Designing a Minibinder for PaaJ

A tyrosine, set in a loop that runs on through alanine, serine, threonine and proline, is the landmark of our site on PaaJ, a phenylacetate-CoA oxygenase subunit from Actinomycetes. We approach it with a three-helix minibinder of 88 residues. All structures and binding effects here are predicted by computer and should not be taken as experimental results.

Target: MVNALYDVVAAVKDPELPVITIAELGVLRGVSTQDGHVTVTITPTYSGCPAMDAIKSDIERALAKVGHTDVEVVTKLSPAWSTDMISESGRAALAKSGIAPPSAHDPACPQCASSKVMQISRYASTPCQSLWKCHGCAEPFNAVKTI

Starting binder: SLREEAERRFDEMERLTVRMIREERRYGRRTGSEDIVDELEDMHREQVRDMRRAMREFDGEDLLRLARKFVREMRDMLAYFRFILRRR

Each mutant is built on the best design so far, the parent sequence, and is compared with it. Mutations are always in the binder, and the residues they touch belong to the target.

1. F58Y adds a hydroxyl to a binder loop residue that rests against target M118 and I120. For binding to the target, the mutation is predicted to be inconsequential. The tyrosine keeps I120, trades M118 for K133 and hydrogen-bonds to H135, apparently an even exchange. The parent sequence stays.

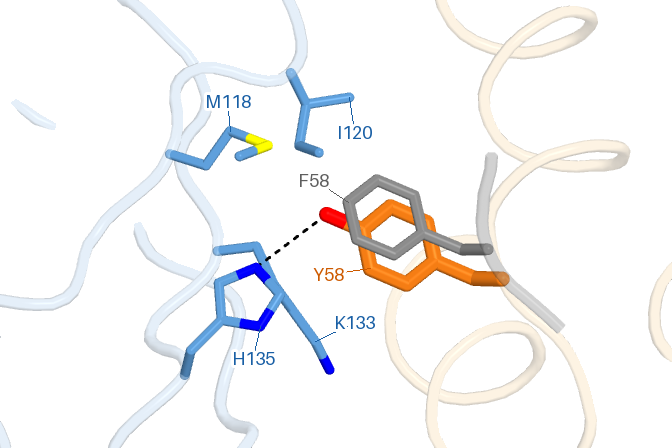
F58Y beside target M118, I120, K133 and H135, with the old side chain gray, the new one orange and target residues blue. In every panel, a dashed line is a polar contact in that particular model; the text counts only contacts that most of the models share.

2. R65E and L66E alter neighbors on helix 3. R65 forms a salt bridge with target E139, touches P140 and lies near K133, while L66 contacts L131. The predicted effect is strongly unfavorable, and the pair is dropped. No reliable pose emerges, so we can only infer a cause: one new carboxylate would face E139, and the other a hydrophobic leucine.

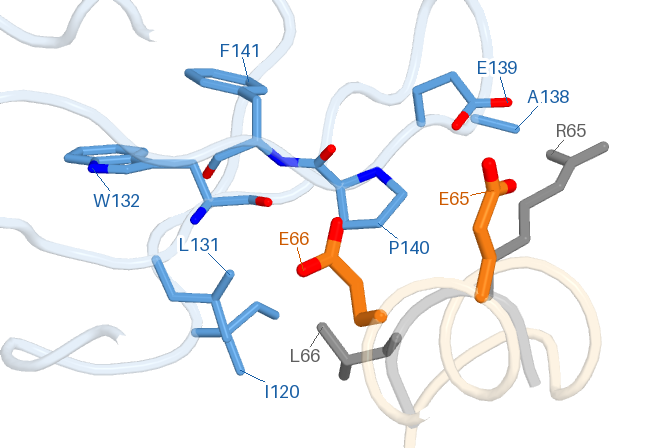
R65E and L66E laid onto the earlier pose, near target L131, E139 and P140.

3. F58L and L66H replace the residue on target M118 and I120 and the one on L131. The pair is worth a look because it impairs predicted binding, and we discard it. L58 keeps only I120, whereas H66 reaches I120, L131, K133 and P140 and hydrogen-bonds to the W132 backbone. Burying a polar ring may cost more than those contacts repay, though the smaller residue at 58 could also be responsible.

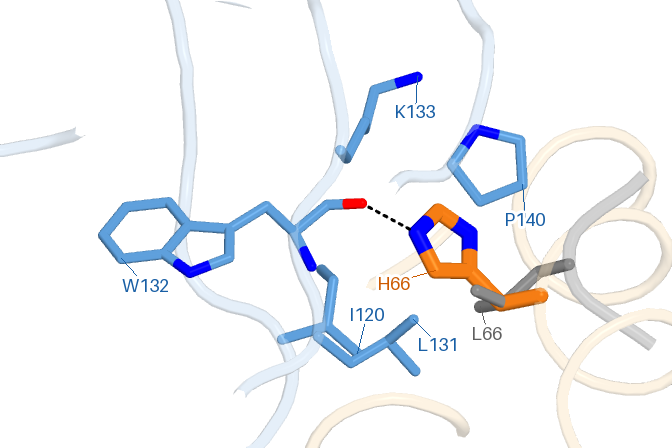
L66H among target I120, L131, W132, K133 and P140.

4. E73N shortens and neutralizes a helix 3 residue that hydrogen-bonds to target N142. The predicted affinity exceeds that of the parent sequence, and E73N is carried forward. The asparagine keeps that bond and also settles against A124 and S125. The pose shifts, bringing binder L66 onto K133 and P140 and taking binder Y27 away from target P50 and D53. A shorter side chain probably lets the helix sit more snugly against the target loop.

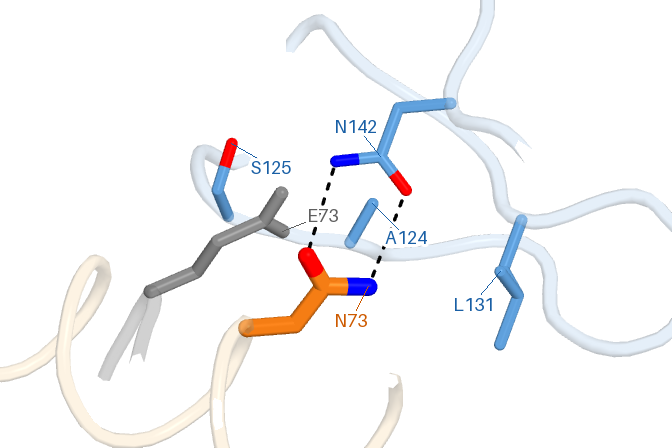
E73N with target A124, S125, L131 and N142.

5. D42E lengthens an acid on helix 2 that has no lasting contact with the target. The mutation makes no appreciable difference to predicted binding and is not kept. The glutamate finds no steady partner either, as we might expect away from the interface.

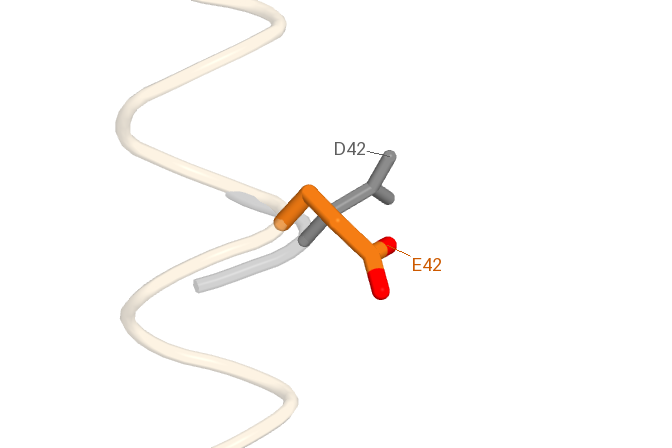
D42E, with no target residue near enough to be drawn.

6. D50W and K69W introduce tryptophans on helices 2 and 3. D50 hydrogen-bonds to target S121, and K69 lies across L131, P140 and F141. The computed effect is neutral, so the parent sequence stands. W50 covers I120, S121 and L131, while W69 hydrogen-bonds to E139 and the P140 backbone. However, binder E46 loses its salt bridge to R122, and such losses may cancel the added surface.

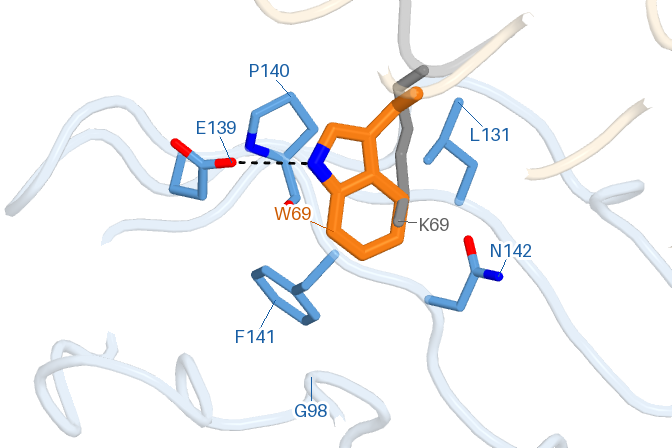
K69W beside target L131, E139, P140, F141 and N142.

7. N73K and D76N both lie on helix 3. N73 touches target A124 and S125 and bonds to N142, and D76 touches S125. The pair deserves attention because it severely weakens predicted binding; neither mutation is kept. K73 retains only S125, and N76 has no steady contact. Losing the compact link to N142 is a plausible cause, but the two mutations are not separated.

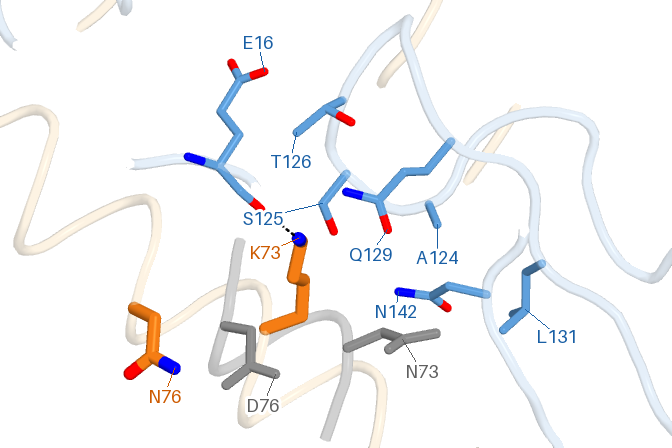
N73K and D76N near target A124, S125, T126 and N142.

8. F83M and I84F come at the end of helix 3, where F83 meets target P15, and I84 meets P15, P50 and A51. The modelled affinity roughly equals that of the parent sequence, which we retain. M83 stays on P15, and F84 covers P50, A51 and A54. One set of hydrophobic contacts seems simply to replace another.

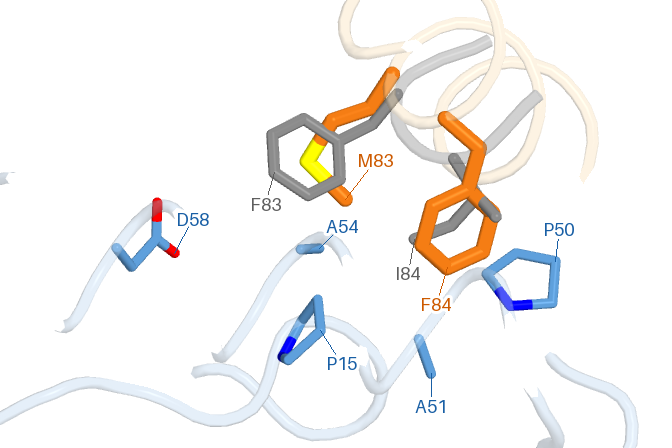
F83M and I84F with target P15, P50, A51, A54 and D58.

9. D62S and N73R replace the salt bridge partner of target K133 and the asparagine bonded to N142. For predicted binding, the combination is very harmful, and it is rejected. The pose shifts, with S62 bonding to E139 and R73 reaching P18, S125 and the E16 backbone. As in mutant 7, a long, positive residue at 73 abandons N142, although the lost salt bridge may share the blame.

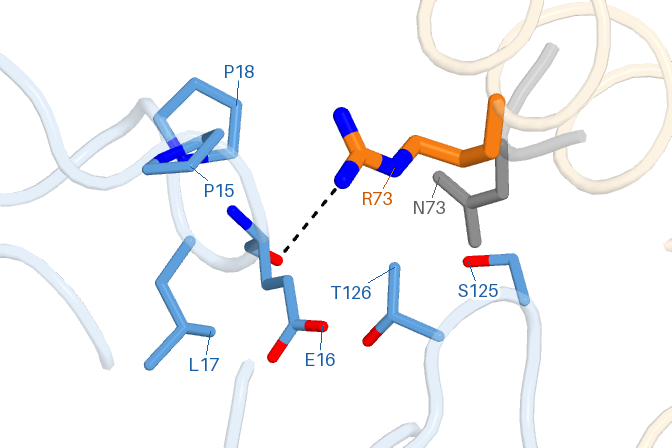
N73R near target E16, P18 and S125, with the old binder laid onto the new pose.

10. M43G removes a helix 2 side chain that leans on target Y123 and P127. The predicted effect is neutral, and the methionine stays. Glycine only grazes Y123, and binder M77 and Y80 also lose touch with P127. The contacts do not explain why this costs so little.

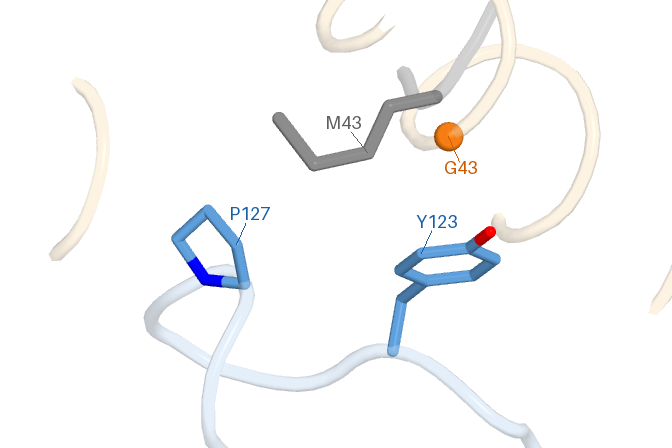
M43G opposite target Y123 and P127.

11. Q47M and F83H change separate helices. Q47 lies on target Y123 and hydrogen-bonds to the A124 backbone, while F83 touches P15. The pair is of interest because it improves predicted binding, and both mutations join the parent sequence. M47 lies against Y123 and A124, H83 hydrogen-bonds to target D58, and binder R87 gains packing on A54 and S57. Methionine suits an aromatic face and histidine can donate a hydrogen bond to an acid, so either could supply the gain.

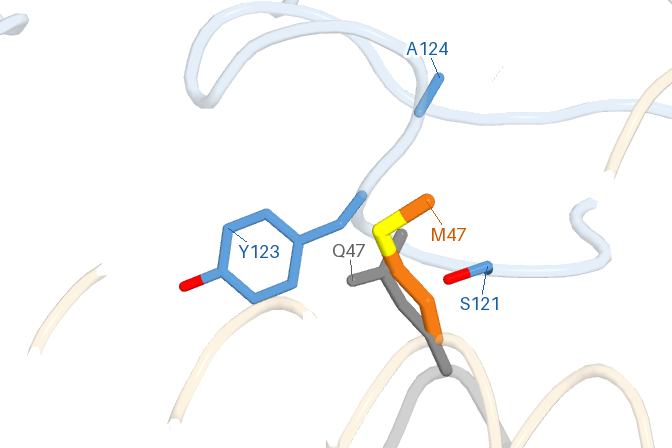
Q47M beside target S121, Y123 and A124.

12. F58E and I84V alter the binder loop, where F58 now touches target I120 and K133, and helix 3, where I84 touches A54. The expected affinity surpasses that of the parent sequence, and both are carried forward. E58 forms a salt bridge with K133, and the smaller V84 contacts P50 as well as A54. Charge pairing offers something tyrosine and leucine at 58 could not, but a better fit at 84 may matter just as much.

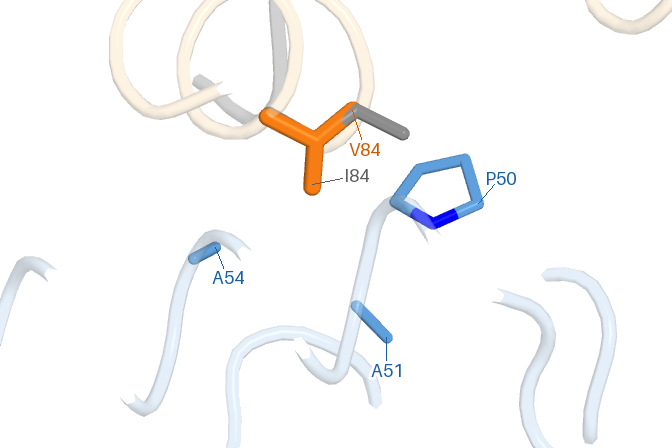
I84V against target P50, A51 and A54.

13. I36F and M43E sit on helix 2, with I36 on target P50 and M43 on Y123, T126 and P127. For binding, the pair is predicted to be harmful, so we set it aside. F36 still touches P50, but E43 keeps only Y123. Since glycine at 43 was tolerated in an earlier parent sequence, lost packing alone is a weak explanation. The new charge, or the bulk at 36, may be the problem.

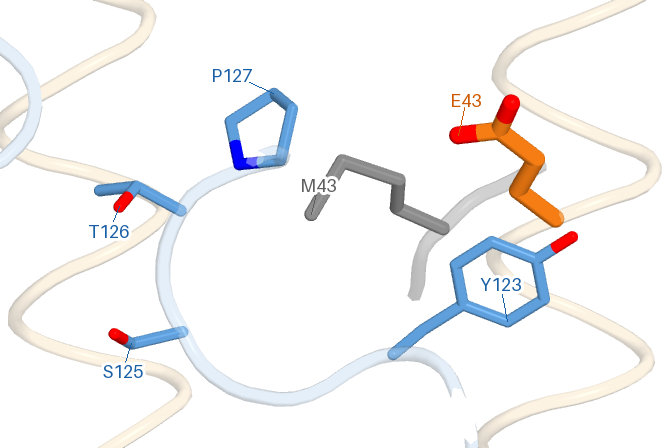
M43E near target Y123, S125, T126 and P127.

14. Y80N shrinks a helix 3 residue that spans target P15, E16, T126 and P127. The computed effect is strongly unfavorable, and the tyrosine stays. Asparagine merely brushes E16 and P127, and farther away binder D62 loses its salt bridge to K133. The broad ring probably braces the binder against two target loops at once, which a small amide cannot do.

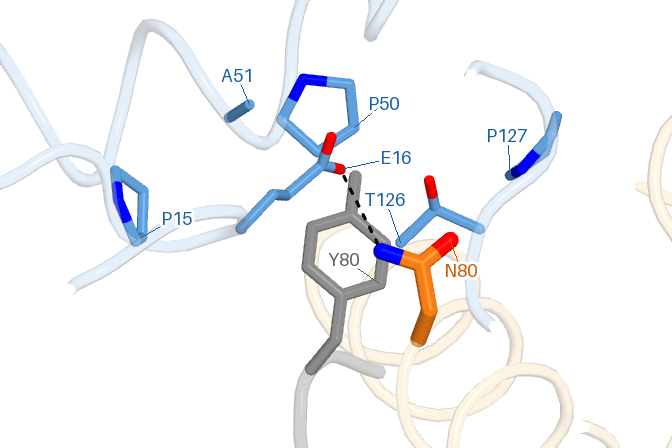
Y80N among target P15, E16, T126 and P127.

15. N73D and D76G return to helix 3. N73 touches target A124 and S125 and hydrogen-bonds to N142 and the A124 backbone, while D76 only skims S125 and T126. This pair is instructive because it leaves predicted binding about level; the parent sequence is unchanged. D73 loses the backbone bond but keeps the packing and the bond to N142, and G76 remains peripheral. Because aspartate is tolerated, the earlier gain over glutamate probably reflects length more than charge.

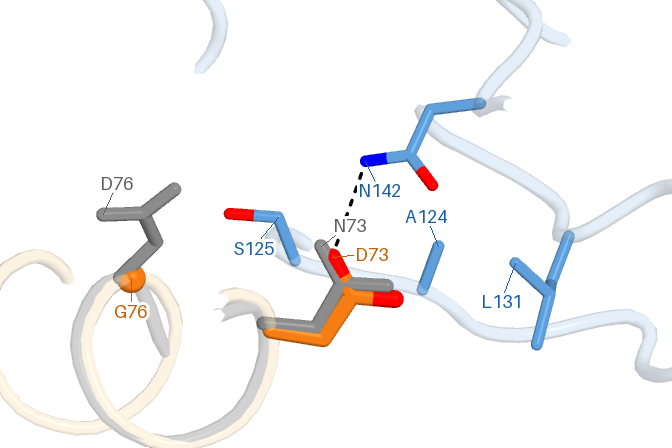
N73D and D76G near target A124, S125 and N142.

16. D50L replaces the helix 2 aspartate that hydrogen-bonds to target S121. The predicted affinity about matches that of the parent sequence, and the mutation is not adopted. Leucine gives up S121 and rests on I120, suggesting that hydrophobic contact can stand in for the hydrogen bond.

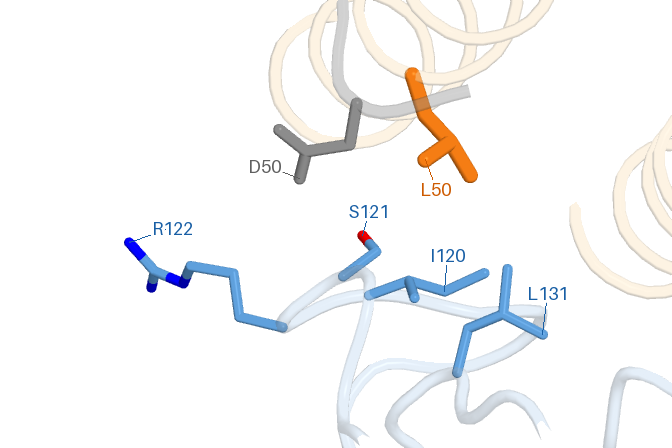
D50L with target I120, S121, R122 and L131.

The best design overall is mutant 12, carrying Q47M, F58E, E73N, F83H and I84V. It is predicted to bind far better than the starting binder, and its interface is modelled with confidence.

Final binder: SLREEAERRFDEMERLTVRMIREERRYGRRTGSEDIVDELEDMHREMVRDMRRAMREEDGEDLLRLARKFVRNMRDMLAYFRHVLRRR

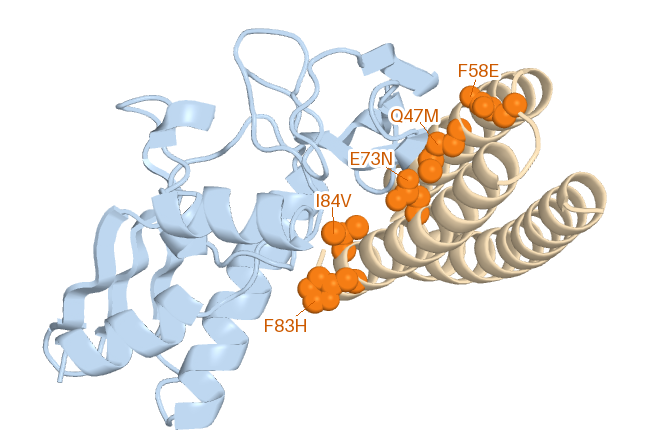
The final complex, with the target pale blue, the binder pale orange and side chains that differ from the start as orange spheres.

What does this target want? The clearest predicted preferences, each shown by a single mutation, are at binder positions 73 and 80. Position 73 favors a short hydrogen-bonding side chain that fits against target A124 and S125 and reaches N142. Position 80 favors a broad aromatic ring over a small amide, bridging target P15 and P127.

With less certainty, because they were tested in pairs, the predictions favor methionine at 47 on target Y123, histidine at 83 facing target D58, and valine at 84 on target P50 and A54. They also favor acids at 58 and 62 around target K133, arginine at 65 opposite E139, and leucine at 66 by P140. Binder positions 42, 50 and 76 appear permissive.

The predictions argue against shrinking Y80 and, on paired evidence, against long positive residues at 73, acids at 65 and 66, histidine at 66, and glutamate at 43 together with phenylalanine at 36. Added bulk brings no automatic gain: what seems to count is a side chain whose length and chemistry match the surface opposite it.